# Recognition of a DUF5655 domain by a helical minibinder

A phenylalanine set in a loop, just beyond two consecutive prolines, was the most distinctive residue of this site on a DUF5655 domain-containing protein from the Bacteroidota/Chlorobiota group. The binder was a helical protein of 69 residues. All structures and binding effects described here were computed, not measured.

Target sequence: MKDKLTESFLLSIEEIEPILLKEHFKKYSFVKKGYAYFIQYRRKDCEVEFIFGPPEFQIEFIVFTTKGKFSFKDLLKEPDIANWVKKNKYNQADRRDIRNEIVWFVELLKISLPIIE

Starting binder: SKLDPYEFELAILGIKYGIDLAKQSPKNVKEARRYYNKAKKVAKRATKEYKELLEELEREIKKAEKILQ

Backbone model:
């Protein structure tokens, strides 16, 4: 049995995959390296990557477009995205869970794409 | 104030990773000890509310103690 945190990550990715398909993304890659997972989805001229693993087992969220590579920090440089993030804070719950984090990243993707494509 | 279950789950995953690092090479013992120390801190903050997670964390702590001496 996988660790609960890793299992939560993988199940959450499975759960949001239909949402990404509806946004015209297709699963491009699934790579496991030791404790780390690298999962990529692509559509025309766009790729999104989710990374989970050491050292802190945080979820990294990265978007690639013809304009370049956009980590979460890069996305925050866009004023409209930064404003959305301020108004839609992820950490309102008493408990953190990985599912809510991944769902939140998918919403971030949806509002970011019109701006960064 | 209150420990988030995520902190337990992260500590467990981290210390398991650290144990495997230490088994691979003595060069990794310093990094493994960082995960061990973090796990010990989380275990001290435990409440009855997360008994099952605490039991799992304590098992991993004991494994790490045998390896890290």
């Amino acid at each position: 049995m996988k660790d609960k945190l890793t299992e939560s990550f993988l199940l959450s990715i499975e759960e949001i995959e239909p949402i990404l398909l509806k946004e015209h993304f297709k699963k491009y890659s699934f790579v496991k390296k030791g404790y780390a997972y690298f999962i990529q989805y692509r559509r025309k001229d766009c790729e999104v990557e989710f990374i989970f693993g050491p050292p802190e087992f945080q979820i990294e969220f990265i978007v690639f477009t013809t304009k370049g590579k956009f980590s979460f920090k890069d996305l925050l440089k866009e004023p409209d995205i930064a404003n959305w993030v301020k108004k839609n804070k992820y950490n309102q719950a008493d408990r953190r869970d990985i599912r809510n984090e991944i769902v939140w990243f998918v919403e971030l993707l949806k509002i970011s794409l019109p701006i960064i494509e | 104030s209150k420990l988030d279950p995520y902190e337990f789950e992260l500590a467990i995953l981290g210390i398991k990773y650290g144990i495997d690092l230490a088994k691979q090479s003595p060069k990794n013992v310093k990094e493994a000890r960082r995960y061990y120390n973090k796990a010990k801190k989380v275990a001290k903050r435990a409440t009855k509310e997360y008994k099952e997670l605490l039991e799992e964390l304590e098992r991993e702590i004991k494994k790490a103690e045998k390896i890290l001496q």

In the starting model, the binder's first helix laid Leu10, Leu13 and Tyr17 against that phenylalanine, target Phe57. Target Leu5 and Tyr35 offered further packing surface, while Asp3, Lys4, Glu56, Arg95 and Arg96 supplied charge. Every change below was made in the binder, on the current lead: the best design up to that point, initially the starting one.

## Mutant 1

Together, p.Ile12Leu, p.Leu13Tyr, p.Asp20Glu and p.Glu52Leu greatly weakened predicted binding. No reliable complex emerged. Binder Leu13 had nestled among target Asp3, Leu5, Tyr35, Phe52 and Phe57, and binder Asp20 had hydrogen-bonded to target Tyr35; the other two positions had made little or no contact. Tyrosine may have crowded the leucine's niche, although its effect was not isolated.

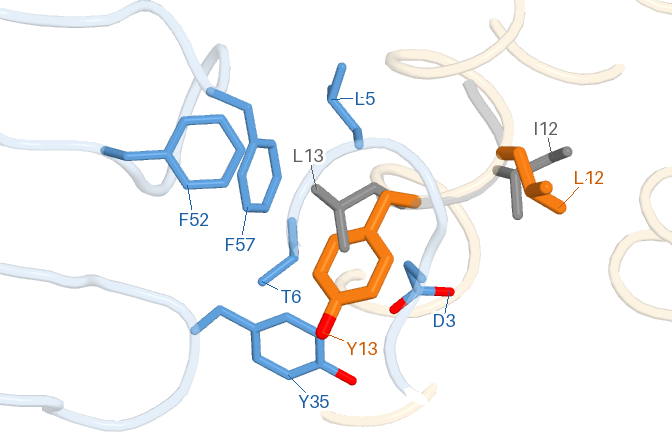
Changes p.Leu13Tyr and p.Ile12Leu are overlaid on the earlier pose, with old side chains gray, new ones orange, and target residues including Leu5, Phe52 and Phe57 blue. In every panel, a dashed line is a polar contact in that particular model; the discussion ignores those that don't recur across predictions.

## Mutant 2

With p.Lys16Met and p.Glu60Tyr, the binder was predicted to outperform the current lead. Position 16 in helix 1 gave up a salt bridge to target Asp3 but kept its backbone hydrogen bond to target Tyr35 and now packed against that residue, as suits a flexible, nonpolar methionine. Position 60 in helix 3 made no lasting contact in either form, though binder Glu56 no longer lay near the like-charged target Asp3. Either change could have helped, and both were carried forward.

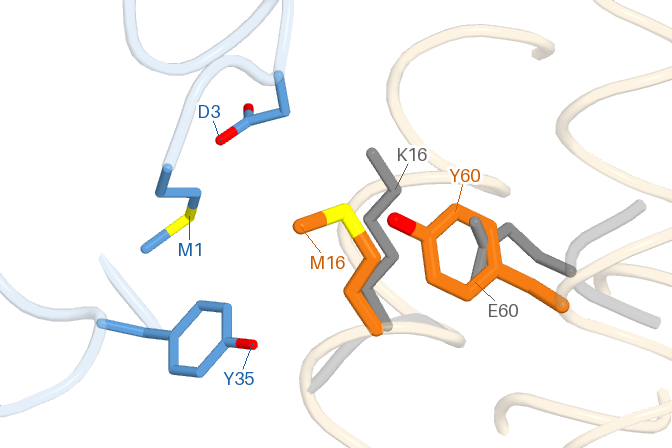
Changes p.Lys16Met and p.Glu60Tyr are shown with target Met1, Asp3 and Tyr35.

## Mutant 3

The change p.Tyr17Phe gave a far worse predicted binder. Tyr17 in helix 1 had rested against target Tyr35, Pro54 and Phe57, and without its hydroxyl the binder could not be placed with confidence. The hydroxyl therefore seemed important, though no modelled hydrogen bond explained why.

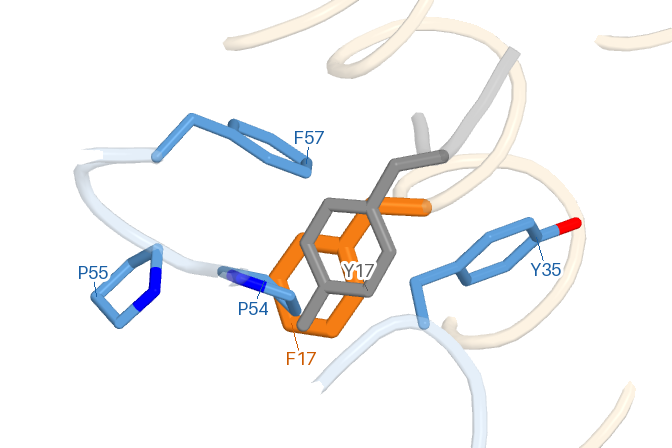
Change p.Tyr17Phe is shown with target Tyr35, Pro54, Pro55 and Phe57.

## Mutant 4

Combining p.Asp4Pro, p.Glu7Asp, p.Leu10Lys and p.Glu31Lys weakened modelled binding. Binder position 4 lost its contact with target Arg95, while positions 7 and 31 stayed unengaged. Lys10 retained the leucine's packing against target Leu5 and Phe57 and added a hydrogen bond to target Gln58. Binder Tyr6 switched its hydrogen bond from target Arg96 to Glu101, and binder Lys38 paired with target Glu56. Placing a charge beside nonpolar residues may have cost more than these polar contacts returned.

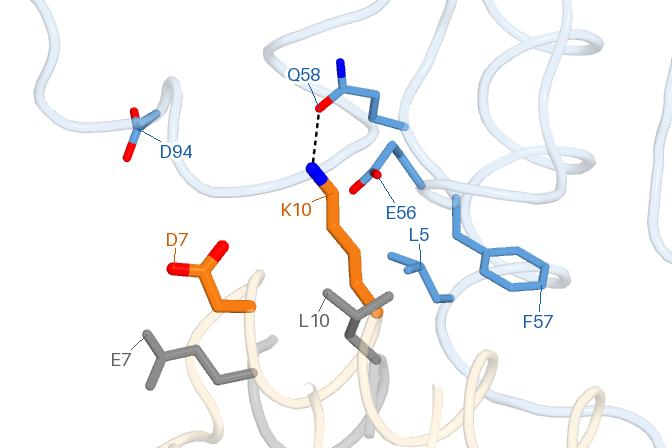
Changes p.Leu10Lys and p.Glu7Asp are shown with target Leu5, Phe57, Gln58 and Asp94.

## Mutant 5

Carrying p.Leu10Met and p.Leu53Asp, the binder fell far below the current lead in the predictions. Met10 only grazed target Leu5, Glu56 and Gln58, where leucine had packed against Leu5 and Phe57. Asp53 in helix 3 formed a salt bridge with target Lys4, but binder Lys2 came near the like-charged target Arg95, and binder Tyr6 lost its hydrogen bond to target Arg96. The new ion pair apparently could not offset these costs.

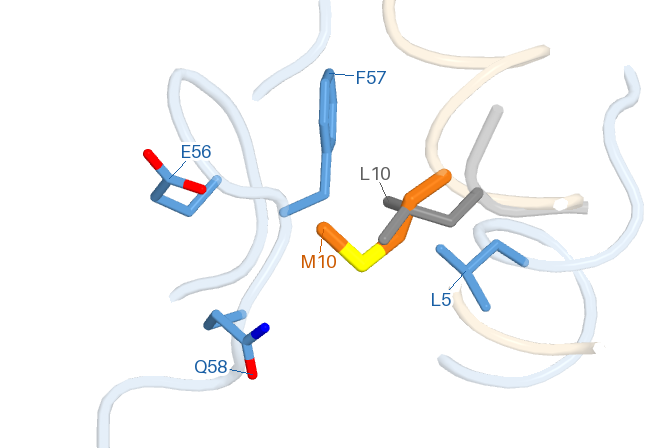
Change p.Leu10Met is shown with target Leu5, Glu56, Phe57 and Gln58.

## Mutant 6

The pair p.Leu13Met and p.Tyr17Phe made a much poorer binder by computation. Both original residues had touched target Tyr35 and Phe57, and no dependable pose remained. Since Phe17 alone had already done as much, the methionine could not be judged separately.

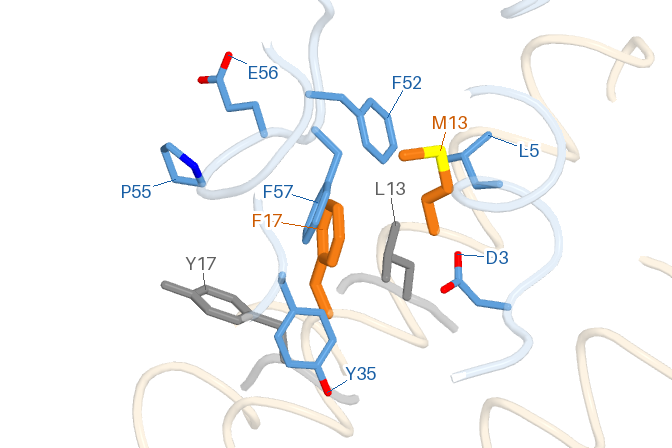
Changes p.Leu13Met and p.Tyr17Phe are overlaid on the earlier pose beside target Leu5, Tyr35, Phe52 and Phe57.

## Mutant 7

The change p.Tyr35Phe had essentially no effect on predicted binding. The binder's own Tyr35, in helix 2, had packed against target Pro55 and hydrogen-bonded to its backbone. Phenylalanine kept only the packing, suggesting that this hydroxyl was dispensable. The current lead retained tyrosine.

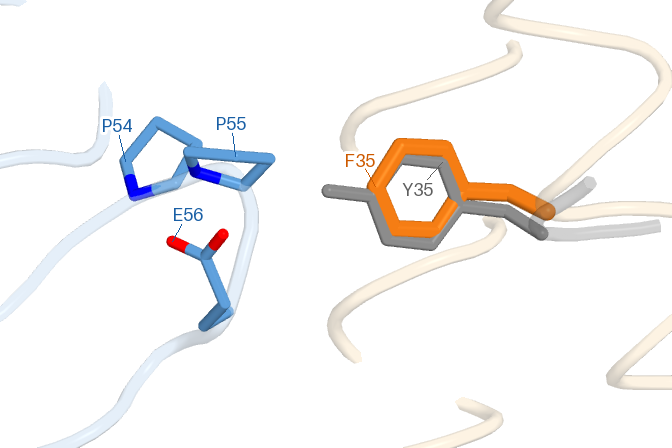
Change p.Tyr35Phe is shown with target Pro54, Pro55 and Glu56.

## Mutant 8

With p.Glu9Phe and p.Leu13Ile, the binder was expected to underperform the current lead by a wide margin. Its placement became uncertain. Binder Glu9 had lain against target Lys4, whose charge phenylalanine could not complement. Isoleucine, which branches nearer the backbone than leucine, may also have fitted poorly among target Leu5, Phe52 and Phe57.

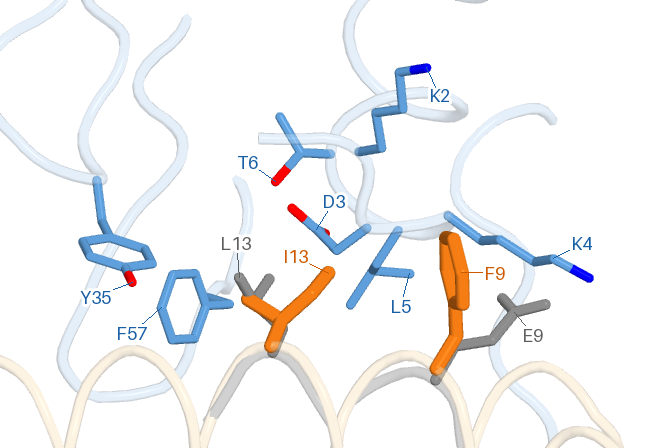
Changes p.Leu13Ile and p.Glu9Phe are overlaid on the earlier pose beside target Lys4, Leu5, Tyr35 and Phe57.

## Mutant 9

The changes p.Glu7Ile and p.Tyr17Phe yielded a far worse modelled binder. Position 7 remained without a steady partner. Phe17 still met target Tyr35, Pro54 and Phe57, but the binder shifted on the site. Taken with mutant 3, this suggested that the hydroxyl helped to settle the binder's orientation.

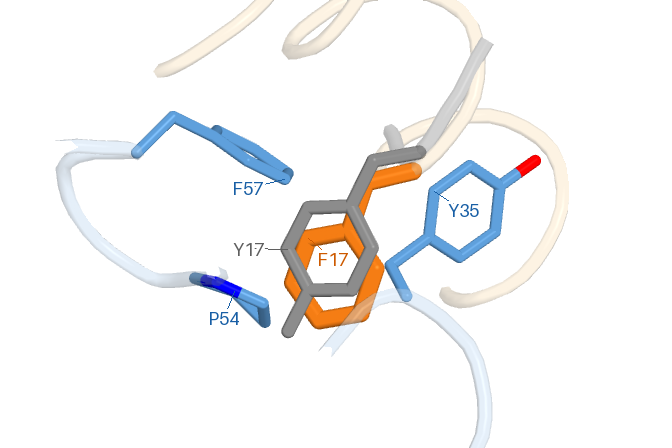
Change p.Tyr17Phe is shown with target Tyr35, Pro54 and Phe57.

## Mutant 10

Together, p.Glu9Asn, p.Leu10Met, p.Tyr17Trp and p.Tyr35Glu sharply weakened computed binding. No convincing complex was found. The original side chains had covered much of the site, from target Lys4 and Leu5 to Pro54, Pro55 and Phe57. A bulkier ring at binder position 17 and the loss of a ring at 35 were plausible causes, but neither was isolated.

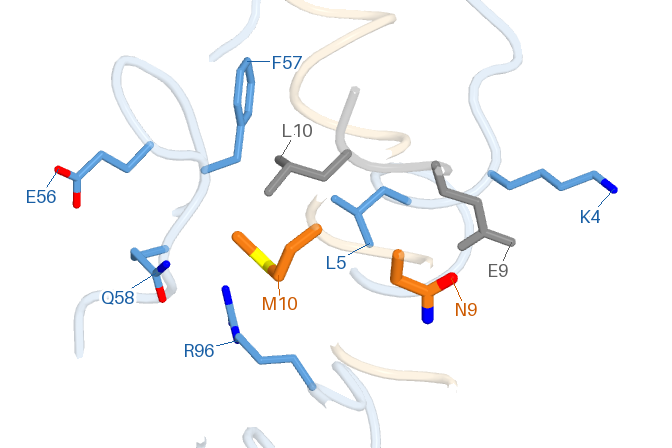
Changes p.Leu10Met and p.Glu9Asn are overlaid on the earlier pose beside target Lys4, Leu5 and Phe57.

## Mutant 11

A binder bearing p.Glu7Asp, p.Glu9Asn, p.Gly14Thr and p.Met16Arg was predicted to underperform the current lead. Binder Asp7 and Asp4 gained salt bridges to target Arg96, and Asn9 reached target Leu5 as well as Lys4. Thr14, like glycine, only brushed target Phe57.

Arg16, however, kept just the backbone hydrogen bond to target Tyr35. Packing was also lost between binder Tyr35 and target Pro55 and between binder Asp4 and target Arg95, as was the hydrogen bond from binder Tyr6 to target Arg96. Added ion pairs again seemed a poor exchange.

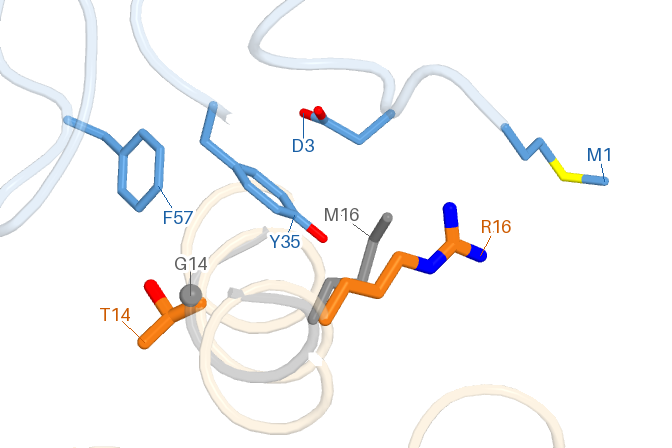
Changes p.Met16Arg and p.Gly14Thr are shown with target Met1, Asp3, Tyr35 and Phe57.

## Mutant 12

The change p.Ile12Met produced a worse predicted binder. Neither residue at this helix 1 position held a steady contact, so the effect was presumably indirect. Binder Asp4 traded packing against target Arg95 for a salt bridge with Arg96, binder Tyr6 lost its hydrogen bond to that same Arg96, and binder Glu9 gained contact with target Leu5.

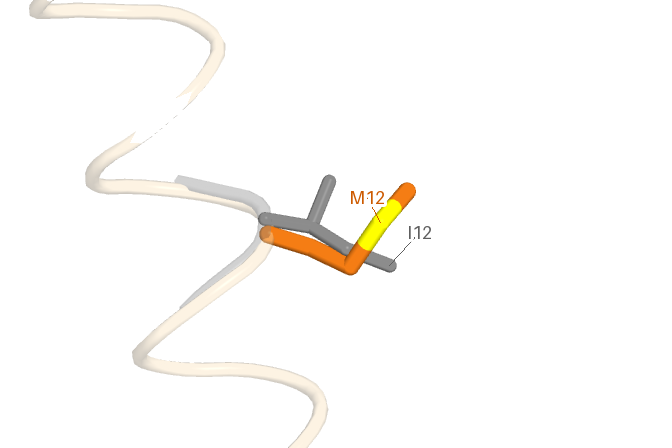
Change p.Ile12Met is shown with no target residue close enough to draw.

## Mutant 13

The change p.Asp4Trp greatly weakened modelled binding. Asp4, in the loop before helix 1, had leaned against target Arg95, and with tryptophan there the binder found no trustworthy pose. The large indole may have been hard to accommodate beside that target loop.

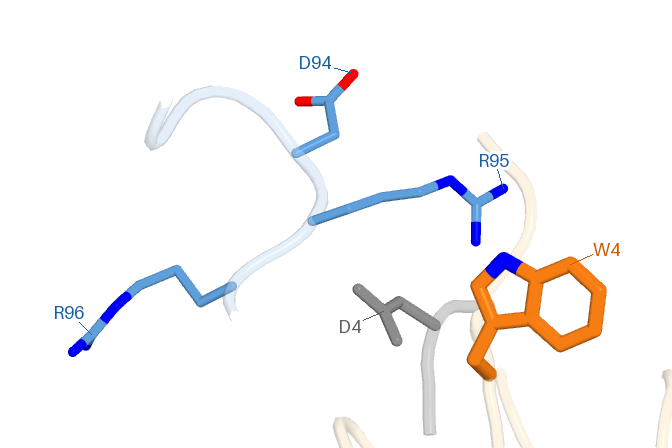
Change p.Asp4Trp is overlaid on the earlier pose beside target Asp94, Arg95 and Arg96.

## Mutant 14

With p.Tyr6Lys, the binder trailed the current lead badly in the predictions. Lys6 in helix 1 still touched target Leu5 and Arg96 but lacked the tyrosine's hydrogen bond to the latter, and binder Asp4 parted from target Arg95. An aromatic ring probably suited the leucine and arginine better than a flexible chain carrying another positive charge.

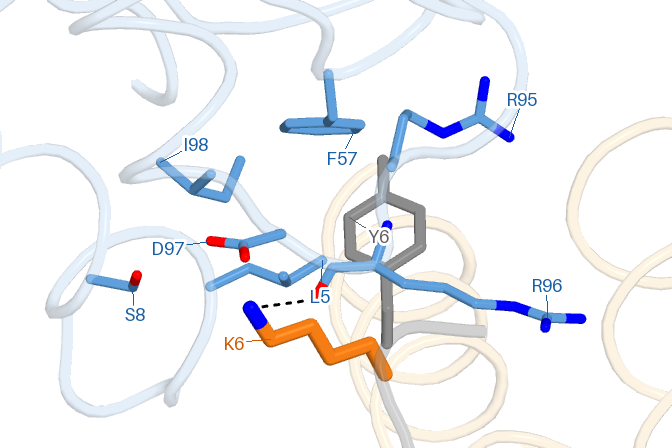
Change p.Tyr6Lys is shown with target Leu5, Arg95, Arg96 and Ile98.

## Mutant 15

The change p.Phe8Leu gave a better binder by computation. Neither side chain engaged the target steadily, so the contacts did not explain the gain. Leucine favors helices and may have steadied helix 1. The change was carried forward alongside Met16 and Tyr60.

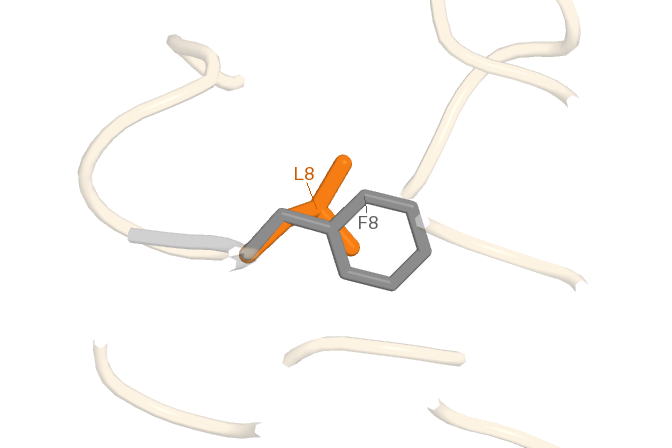
Change p.Phe8Leu is shown with no target residue close enough to draw.

## Mutant 16

Combining p.Leu13Tyr, p.Gly14Ile, p.Met16His and p.Lys38Ile severely weakened predicted binding. No bound arrangement could be assigned reliably. In the current lead, Leu13 had packed against target Phe57 and its neighbors, Gly14 had skimmed that ring, Met16 had touched target Asp3 and Tyr35, and Lys38 had been unengaged. Extra bulk at binder positions 13 and 14 may have held the helix off the site.

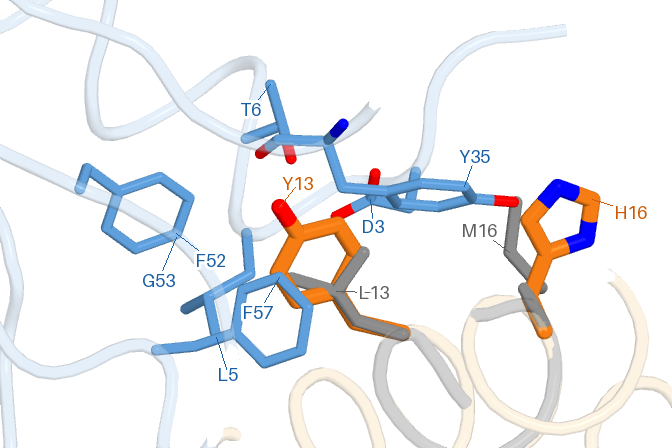
Changes p.Leu13Tyr and p.Met16His are overlaid on the earlier pose beside target Asp3, Tyr35, Phe52 and Phe57.

## Mutant 17

With p.Asp4Asn, p.Asp20Glu, p.Tyr35Glu and p.Leu53His, the binder was computed to fall well short of the current lead. The replaced residues had contacted target Arg95, Tyr35, Pro55 and Lys4, respectively, and no secure pose survived. Glutamates at binder positions 20 and 35 had each appeared in an earlier large loss, but never alone, so the cause stayed unresolved.

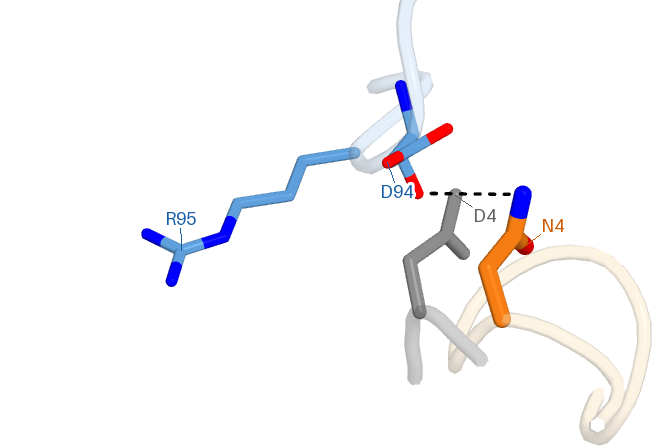
Change p.Asp4Asn is shown with target Asp94 and Arg95.

## Mutant 18

The set p.Asp4Ser, p.Glu7Asp, p.Glu9Asn and p.Lys38Arg made a better predicted binder. Arg38 in helix 2 formed a salt bridge with target Glu56, where lysine had lacked a steady partner. Ser4 released target Arg95, position 7 stayed unengaged, and Asn9 only skimmed target Lys4 and Leu5. The arginine's long reach was a plausible source of the gain, though it was not tested alone and a similar bridge had not rescued mutant 4. All four changes were kept.

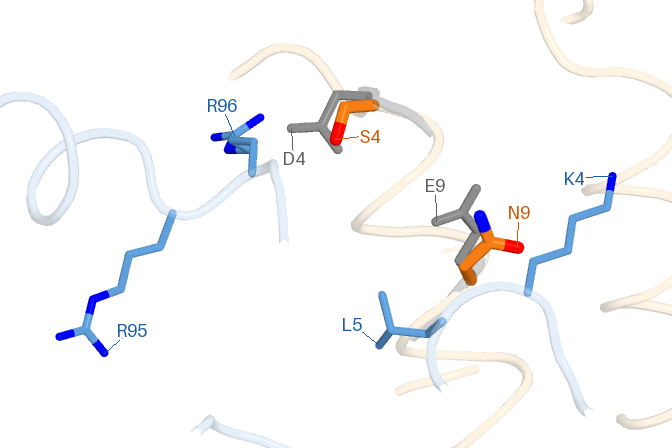
Changes p.Glu9Asn and p.Asp4Ser are shown with target Lys4, Leu5, Arg95 and Arg96.

## What the target asked of a binder

Mutant 18 was the best design overall, with a confidently modelled interface and far better predicted binding than the start. It carried p.Asp4Ser, p.Glu7Asp, p.Phe8Leu, p.Glu9Asn, p.Lys16Met, p.Lys38Arg and p.Glu60Tyr.

Final binder: SKLSPYDLNLAILGIMYGIDLAKQSPKNVKEARRYYNRAKKVAKRATKEYKELLEELERYIKKAEKILQ

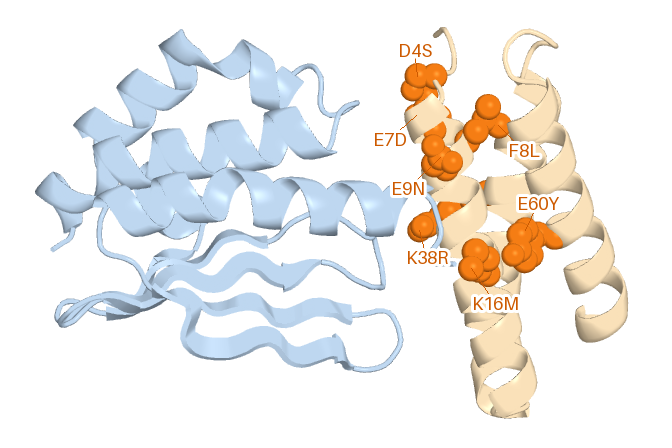
The final complex is shown with the target pale blue, the binder pale orange, and side chains that differ from the start as orange spheres.

The predictions favored a closely fitted, largely nonpolar face on helix 1. It placed Tyr6 against target Leu5, Arg96 and Ile98, Leu10 against target Leu5, Leu13 among target Leu5, Tyr35, Phe52 and Phe57, and Tyr17, hydroxyl included, against target Tyr35, Pro54 and Phe57. An uncharged Met16 and a short, acidic Asp20 completed the face, both hydrogen-bonding to target Tyr35, the former through the backbone. From helix 2, the favored design offered target Pro55 an aromatic ring at position 35, where tyrosine and phenylalanine served alike, and offered target Glu56 an arginine at position 38.

Single changes in the binder argued against tryptophan at 4, lysine at 6, methionine at 12 and phenylalanine at 17. Replacing Leu10, Leu13 or Asp20, or enlarging Gly14, was also disfavored, though only ever in combination with other changes. The predictions gave little reason to trade packing on the central face for new salt bridges, and positions 8 and 12 showed that residues without steady target contact could still matter.